# Mutating a minibinder against a Burkholderia Imm33-like domain-containing protein

The target is an Imm33-like domain-containing protein from Burkholderia.

Target sequence: MVAIAFETLGKYPLHGERVVLSKGEKISWYFFCGGTAEQSRQFKPVHVAHLADVLPEVVRFLKMPPGSGFMIDSAGHEEIWVERDGGIEVMKIER

Starting binder: QQEYVGVEVDGKYYAIPVSPTLRFNFKEAIEVSKDEYERIYKKRGGISENMIEVLAIHLKRRLNQ

Co-folded model of the target and the binder:
């Protein structure tokens, strides 16, 4: 299961974050779109088997470890990072 | 010679330490004046606006813990 904020889809940038499960949660991946502003996002669970039908562009990131994240802007630029010890480290994996 | 990146969260301004390998340390983030934020923002190279947004999201979450 992954979580998608459907009402944000179609906006940029497209975000994905894989949280570290620390409270017995079953959903690790969260996908949402739009700016950084604090927003109430309504996430709904989606079976991973259906993810390619909704957000095919994120499927390739699913294997990244907990604490990973990505952002894709309207020009197709990607930012990829991993959370480490109270911070994040940017990864420049392209092409 | 510690490098910083500036972010804004909920109307306040912060400087986040950044390593040469683009590791951002939220534990050592400090609140700064708007003037200092403006200076940090203008001097920072190689960090995209997308990455600034990511940093702001992560810092906000940490501040709310």
């Amino acid at each position: 299961m992954v979580a998608i904020a459907f009402e944000t889809l179609g906006k940029y940038p497209l975000h994905g974050e894989r949280v570290v499960l620390s409270k017995g949660e079953k959903i690790s991946w969260y996908f949402f779109c739009g700016g950084t502003a604090e927003q109430s996002r309504q996430f709904k669970p989606v079976h991973v088997a259906h993810l390619a039908d909704v957000l095919p562009e994120v499927v390739r990131f699913l294997k990244m470890p907990p604490g990973s994240g990505f952002m894709i802007d309207s020009a197709g630029h990607e930012e990829i990072w991993v959370e480490r010890d109270g911070g994040i480290e940017v990864m420049k994996i392209e092409r | 010679q510690q490098e910083y990146v500036g972010v804004e969260v909920d109307g306040k301004y912060y400087a986040i330490p950044v390593s040469p390998t683009l590791r951002f340390n939220f534990k050592e983030a400090i609140e700064v004046s708007k003037d200092e934020y403006e200076r940090i923002y203008k001097k920072r190279g190689g960090i995209s606006e997308n990455m600034i947004e990511v940093l702001a999201i992560h810092l906000k979450r940490r501040l709310n813990q």

Every structure and binding outcome here comes from computational prediction, and none has been measured.

## Ile57→Leu

Ile57→Leu leaves predicted binding about where it was. Both side chains reach from the binder's second helix to the target's Thr36, so this contact seems indifferent to where the chain branches. The starting design remains the template, the best design so far, on which the next mutant is built.

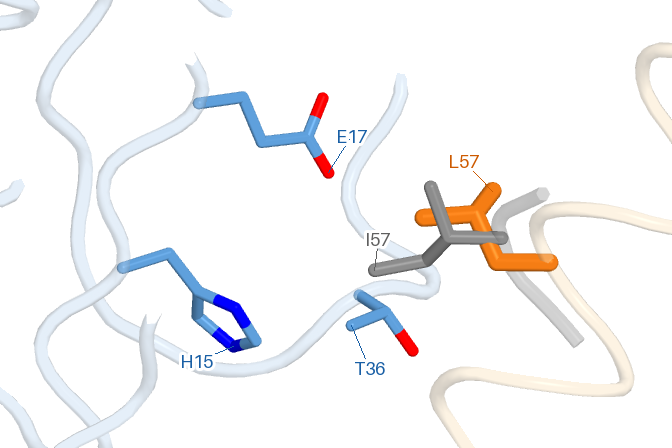
Ile57→Leu, with the old side chain in gray, the new one in orange, and target residues His15, Glu17 and Thr36 in blue. These views use one predicted model apiece and draw its polar contacts as dashes; a bond that most other predictions lack is treated as absent in the text.

## Phe26→His

The Phe26→His mutant is predicted to associate more readily than the template. This loop residue keeps its backbone hydrogen bond to the target's Gly86 and still lies against Gly87 and Ile88, though it stops packing against Gly86. A smaller, more polar ring may suit the exposed backbone of that glycine-rich turn, but no new contact accounts for the gain. His26 is carried forward.

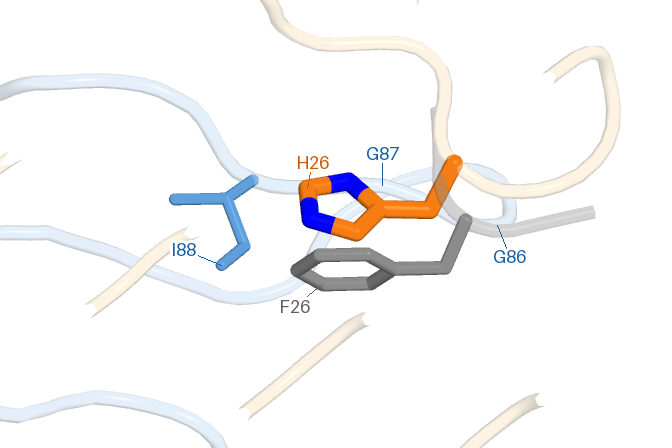
Phe26→His beside the target's Gly86, Gly87 and Ile88.

## Leu55→Trp

With Leu55→Trp, modelled target engagement falls sharply. Leu55, on the second helix, rests against the target's Ile88, whereas the mutant cannot be placed on the target with any confidence. An indole is probably too bulky for this space, and leucine stays.

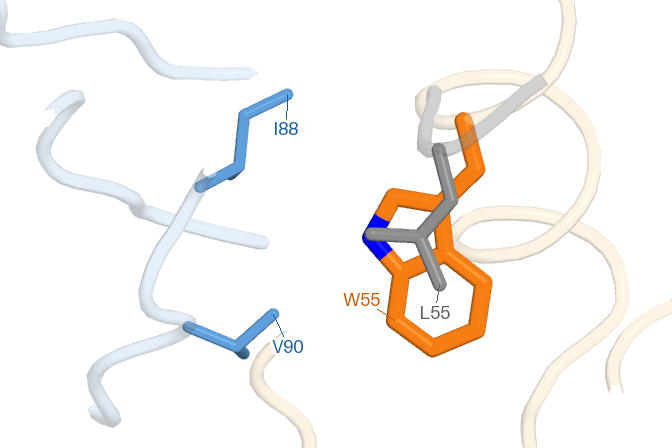
Leu55→Trp with the target's Ile88 and Val90.

## Asn25→His

In silico, Asn25→His should lower affinity. Either loop residue only grazes the target around Gly86 and Gly87, but its neighbors shift. The binder's His26 loses its backbone bond to Gly86, and Leu22 stops packing against the target's Val90. A disturbed loop may outweigh the contacts gained elsewhere, and the template keeps Asn25.

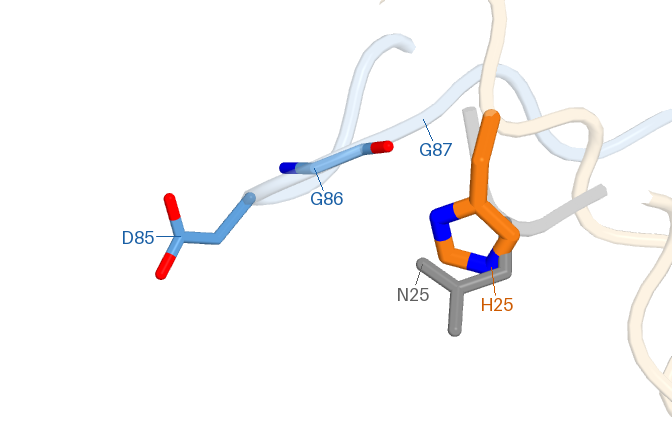
Asn25→His near the target's Asp85, Gly86 and Gly87.

## His58→Phe

With His58→Phe included, the binder is expected to underperform the template. His58, on the second helix, touches the target's Trp81, Glu83 and Ile88 and hydrogen-bonds to Glu83. Phenylalanine preserves the packing but has no polar ring atom to make that bond. Backbone bonds from binder residues 22 and 26 also disappear, so the cost may be spread out. Histidine is retained.

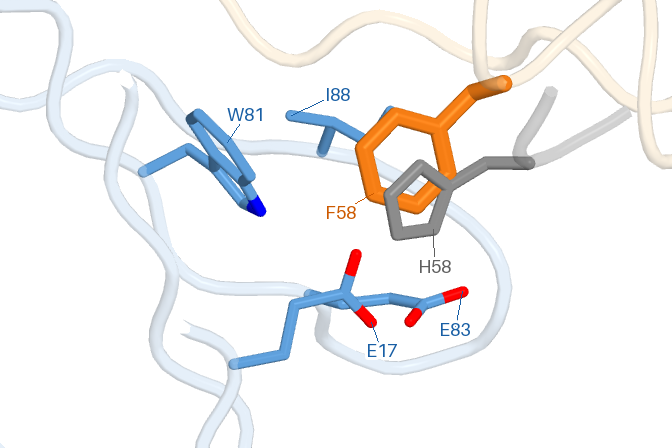
His58→Phe among the target's Glu17, Trp81, Glu83 and Ile88.

## Val54→Ala

What Val54→Ala produces is far weaker predicted binding. Valine sits on the second helix against the target's Trp81, and with alanine no reliable bound arrangement emerges. Losing two methyl groups likely leaves a gap at a central hydrophobic contact. Val54 stays.

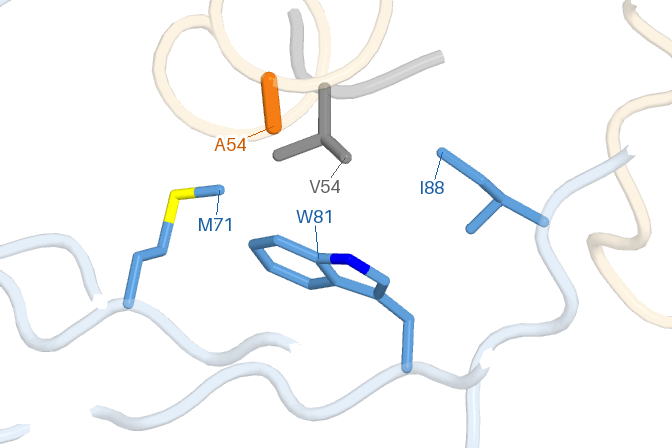
Val54→Ala with the target's Met71, Trp81 and Ile88.

## Glu53→His

The Glu53→His mutant is predicted to associate less readily than the template. Both residues lean from the second helix onto the target's Thr36, so the contacts do not explain the drop. Glutamate is kept.

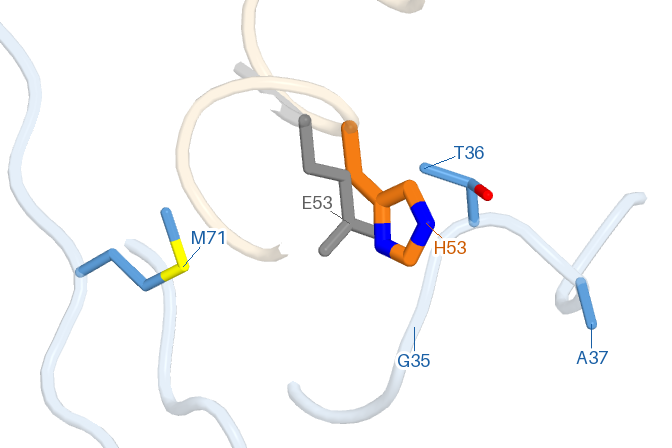
Glu53→His near the target's Gly35, Thr36, Ala37 and Met71.

## Leu55→Ala

Leu55→Ala reduces computed engagement. Alanine hardly reaches the target's Ile88. The binder also loses the salt bridge from its Arg23 to Glu89 and the contacts from its His58 to Glu83, although its Lys27 gains a salt bridge to Asp85. Taken with the tryptophan result, this suggests that position 55 needs a medium-sized hydrophobic side chain. Leucine remains.

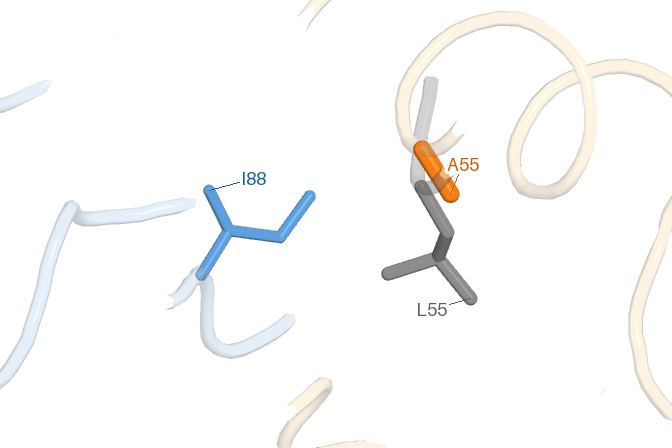
Leu55→Ala opposite the target's Ile88.

## Asn50→Tyr

By prediction, Asn50→Tyr should raise affinity. Asparagine, on the second helix, touches the target's Met71 and hydrogen-bonds to Asp73. Tyrosine gives up that bond but spreads across His15, Met71, Glu79 and Trp81, and hydrogen-bonds to Trp81.

A ring that covers more surface while keeping a polar tip plausibly outweighs the packing lost at binder positions 24, 51 and 57. Tyr50 joins His26 in the template.

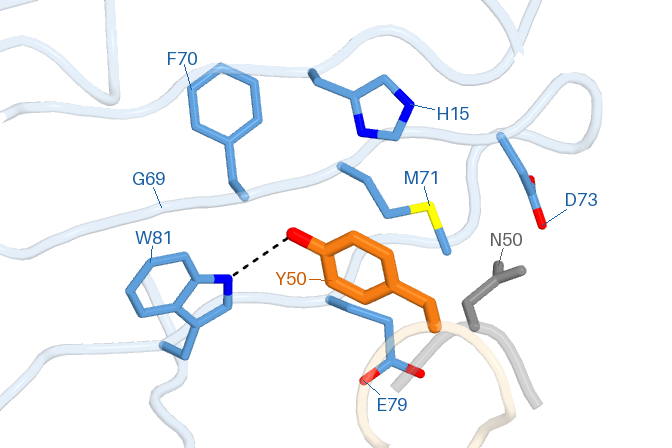
Asn50→Tyr with target residues including His15, Met71, Asp73, Glu79 and Trp81.

## Ile57→Thr

A binder carrying Ile57→Thr is expected to track the template closely. With Tyr50 present, position 57 has no persistent target contact as either residue, which probably explains its tolerance. The binder's Arg23 loses its packing against the target's Glu89 at no evident cost. The mutation is not adopted.

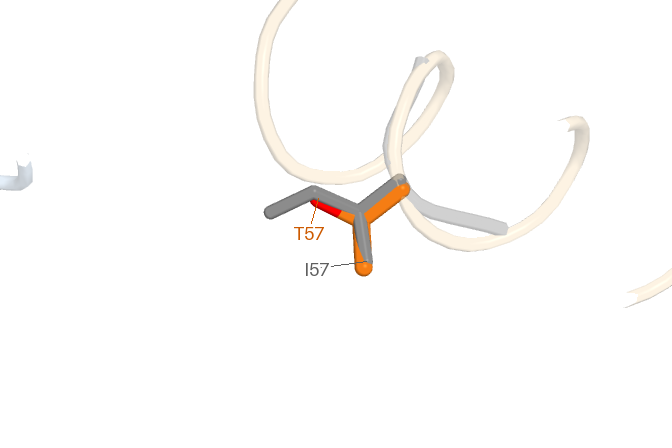
Ile57→Thr, with no target residue near enough to be shown.

## Ser48→Arg

Ser48→Arg gives much weaker predicted binding. Serine, in the loop before the second helix, hydrogen-bonds to the target's Glu79, while arginine forms a salt bridge with Asp73 instead. Meanwhile the target's Trp81 loses both its hydrogen bond to Tyr50 and its packing with His58. The long side chain may displace the helix, costing more than the new charge pair returns. Serine stays.

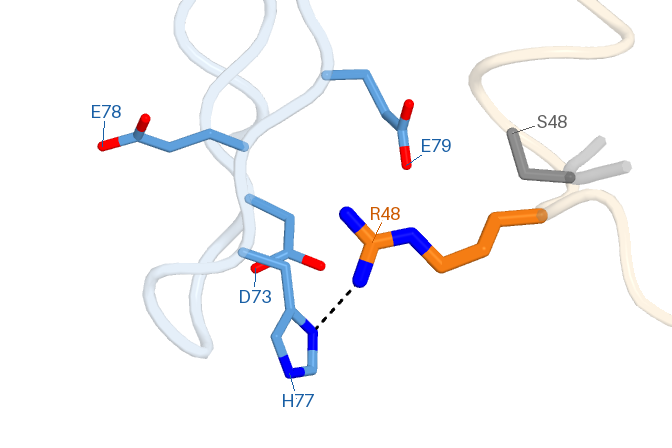
Ser48→Arg near the target's Asp73, His77, Glu78 and Glu79.

## Leu22→Phe + Ser48→Asn + Tyr50→Trp

The Leu22→Phe + Ser48→Asn + Tyr50→Trp mutant is modelled to associate far less readily than the template. On the binder's third strand, Phe22 loses leucine's backbone bond and packing with the target's Val90. Asn48 only brushes Glu79, to which serine was bonded. Trp50 still covers Met71, Glu79 and Trp81, but lacks tyrosine's His15 contact and its hydrogen bond to Trp81.

Any of these losses could contribute, and their effects cannot be separated. None of the mutations is kept.

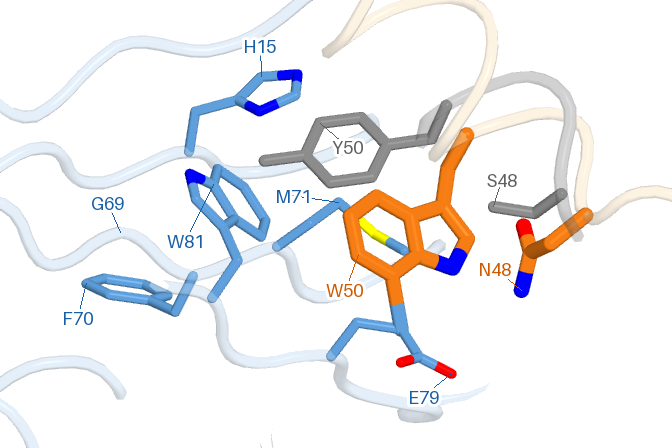
Tyr50→Trp + Ser48→Asn with target residues including His15, Met71, Glu79 and Trp81.

## Leu22→Gly + Ile47→Val + Arg62→Tyr

With Leu22→Gly + Ile47→Val + Arg62→Tyr, computed engagement improves. Gly22 lets go of the target's Val90 and just skims Ile88. Loop position 47 has no lasting contact before or after, and position 62 on the second helix loses a marginal contact with the target's Gly86.

The binder's Arg23 gains packing against Gly87, but its His26 and Lys27 lose their backbone bonds to Gly86. These contacts do not explain the improvement, and no single mutation can take the credit. All three enter the template.

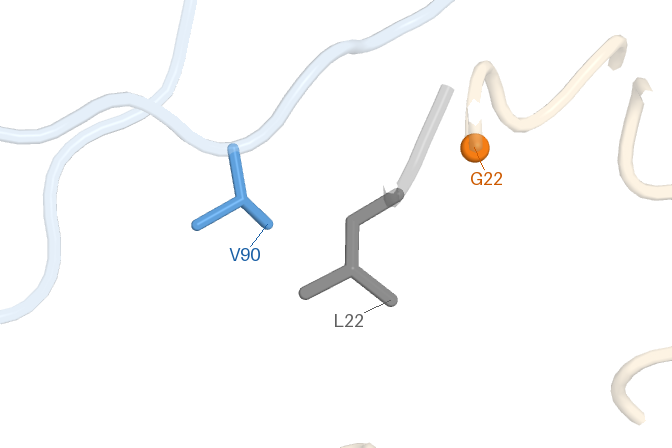
Leu22→Gly beside the target's Val90.

## Arg23→Glu

In silico, Arg23→Glu should lower affinity. From the third strand, arginine lies along the target's Asp85, Gly87 and Glu89 and forms a salt bridge with Glu89. Glutamate has only a glancing contact with Ile88, probably because this acidic stretch repels it. New contacts from the binder's His26 and Glu53 apparently do not compensate, and arginine stays.

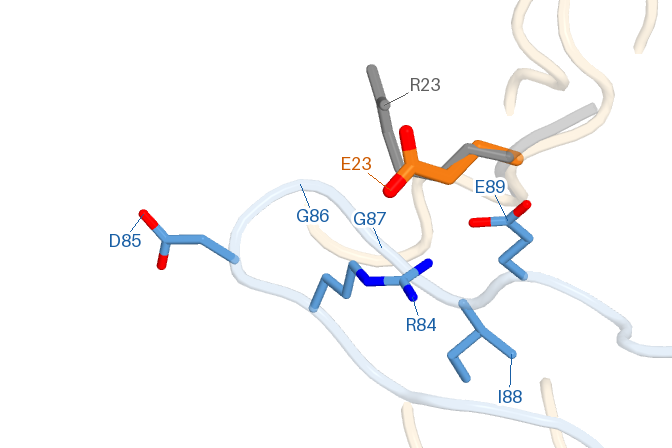
Arg23→Glu alongside the target segment from Arg84 to Glu89.

## Phe24→Trp

With Phe24→Trp included, the binder is expected to fall far behind the template. Phe24, also on the third strand, meets the target's Ile88 through both a backbone hydrogen bond and packing. The mutant yields no trustworthy docked structure, perhaps because the larger ring cannot fit while the strands stay paired. Phenylalanine is retained.

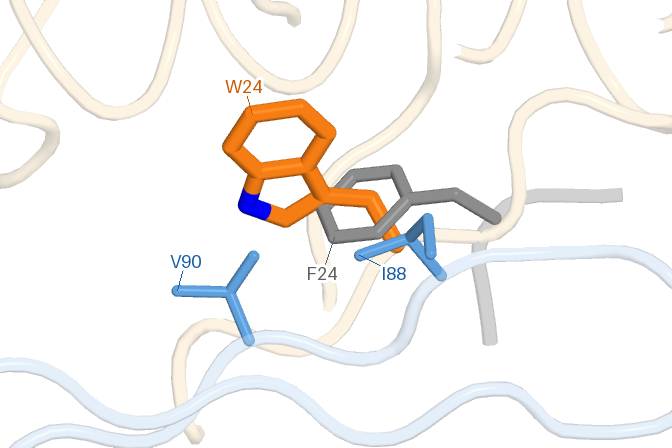
Phe24→Trp with the target's Ile88 and Val90.

## His58→Val

His58→Val produces much weaker predicted binding. In this template, histidine lies against the target's Trp81 and Ile88, and valine reaches only Ile88. Trp81 also loses its hydrogen bond to the binder's Tyr50 and its contact with Met51. Phenylalanine was less costly, though on an earlier template, which suggests that a ring's reach matters here along with polarity. His58 stays.

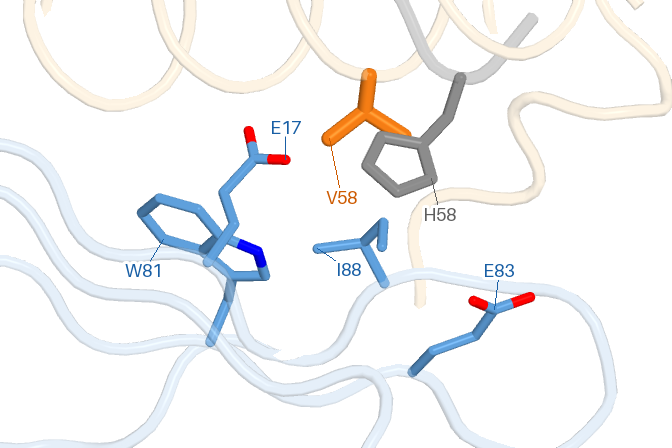
His58→Val among the target's Glu17, Trp81, Glu83 and Ile88.

## What this target wants from a binder

The best design carries Leu22→Gly + Phe26→His + Ile47→Val + Asn50→Tyr + Arg62→Tyr. It is predicted to bind far better than the starting design, and its interface is modelled with confidence.

Final binder: QQEYVGVEVDGKYYAIPVSPTGRFNHKEAIEVSKDEYERIYKKRGGVSEYMIEVLAIHLKRYLNQ

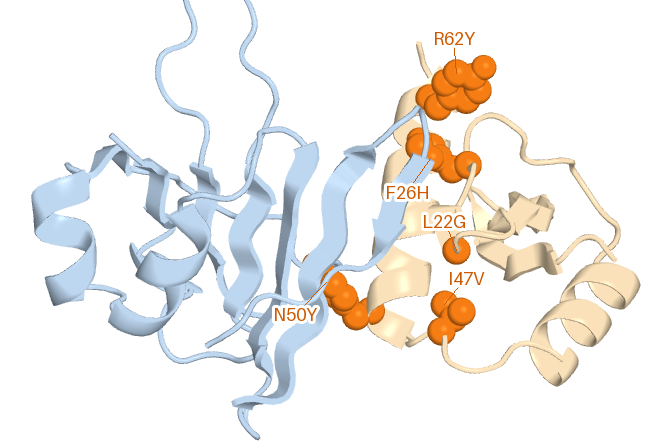
The final complex, with the target in pale blue, the binder in pale orange, and side chains that differ from the start as orange spheres.

The predictions favor a close fit around the target's Trp81 and Ile88. On the binder's helix, that means an aromatic ring with a polar tip at Tyr50, which in the final model hydrogen-bonds to Trp81 and the Phe70 backbone. It also means a compact hydrophobic residue at Val54, a medium-sized one at Leu55, and a polar ring at His58. Met51 adds packing against Trp81 and Val90, and Arg61 forms a salt bridge with Glu17, though neither was varied. Glu53, bonded to the target's Thr36, is preferred over histidine.

Outside the helix, the models favor Phe24 paired with the target's Ile88, a positive Arg23 facing Glu89, histidine over phenylalanine at position 26, and a small hydrogen-bonding Ser48 next to Glu79. Binder position 57 tolerates both substitutions tried, while the mutations at 22, 47 and 62 are supported only as a group.

The changes to avoid in the binder, by these predictions, are tryptophan at 24 or 55, smaller side chains at 54, 55 or 58, a nonpolar ring at 58, a negative charge at 23, histidine at 25 and arginine at 48.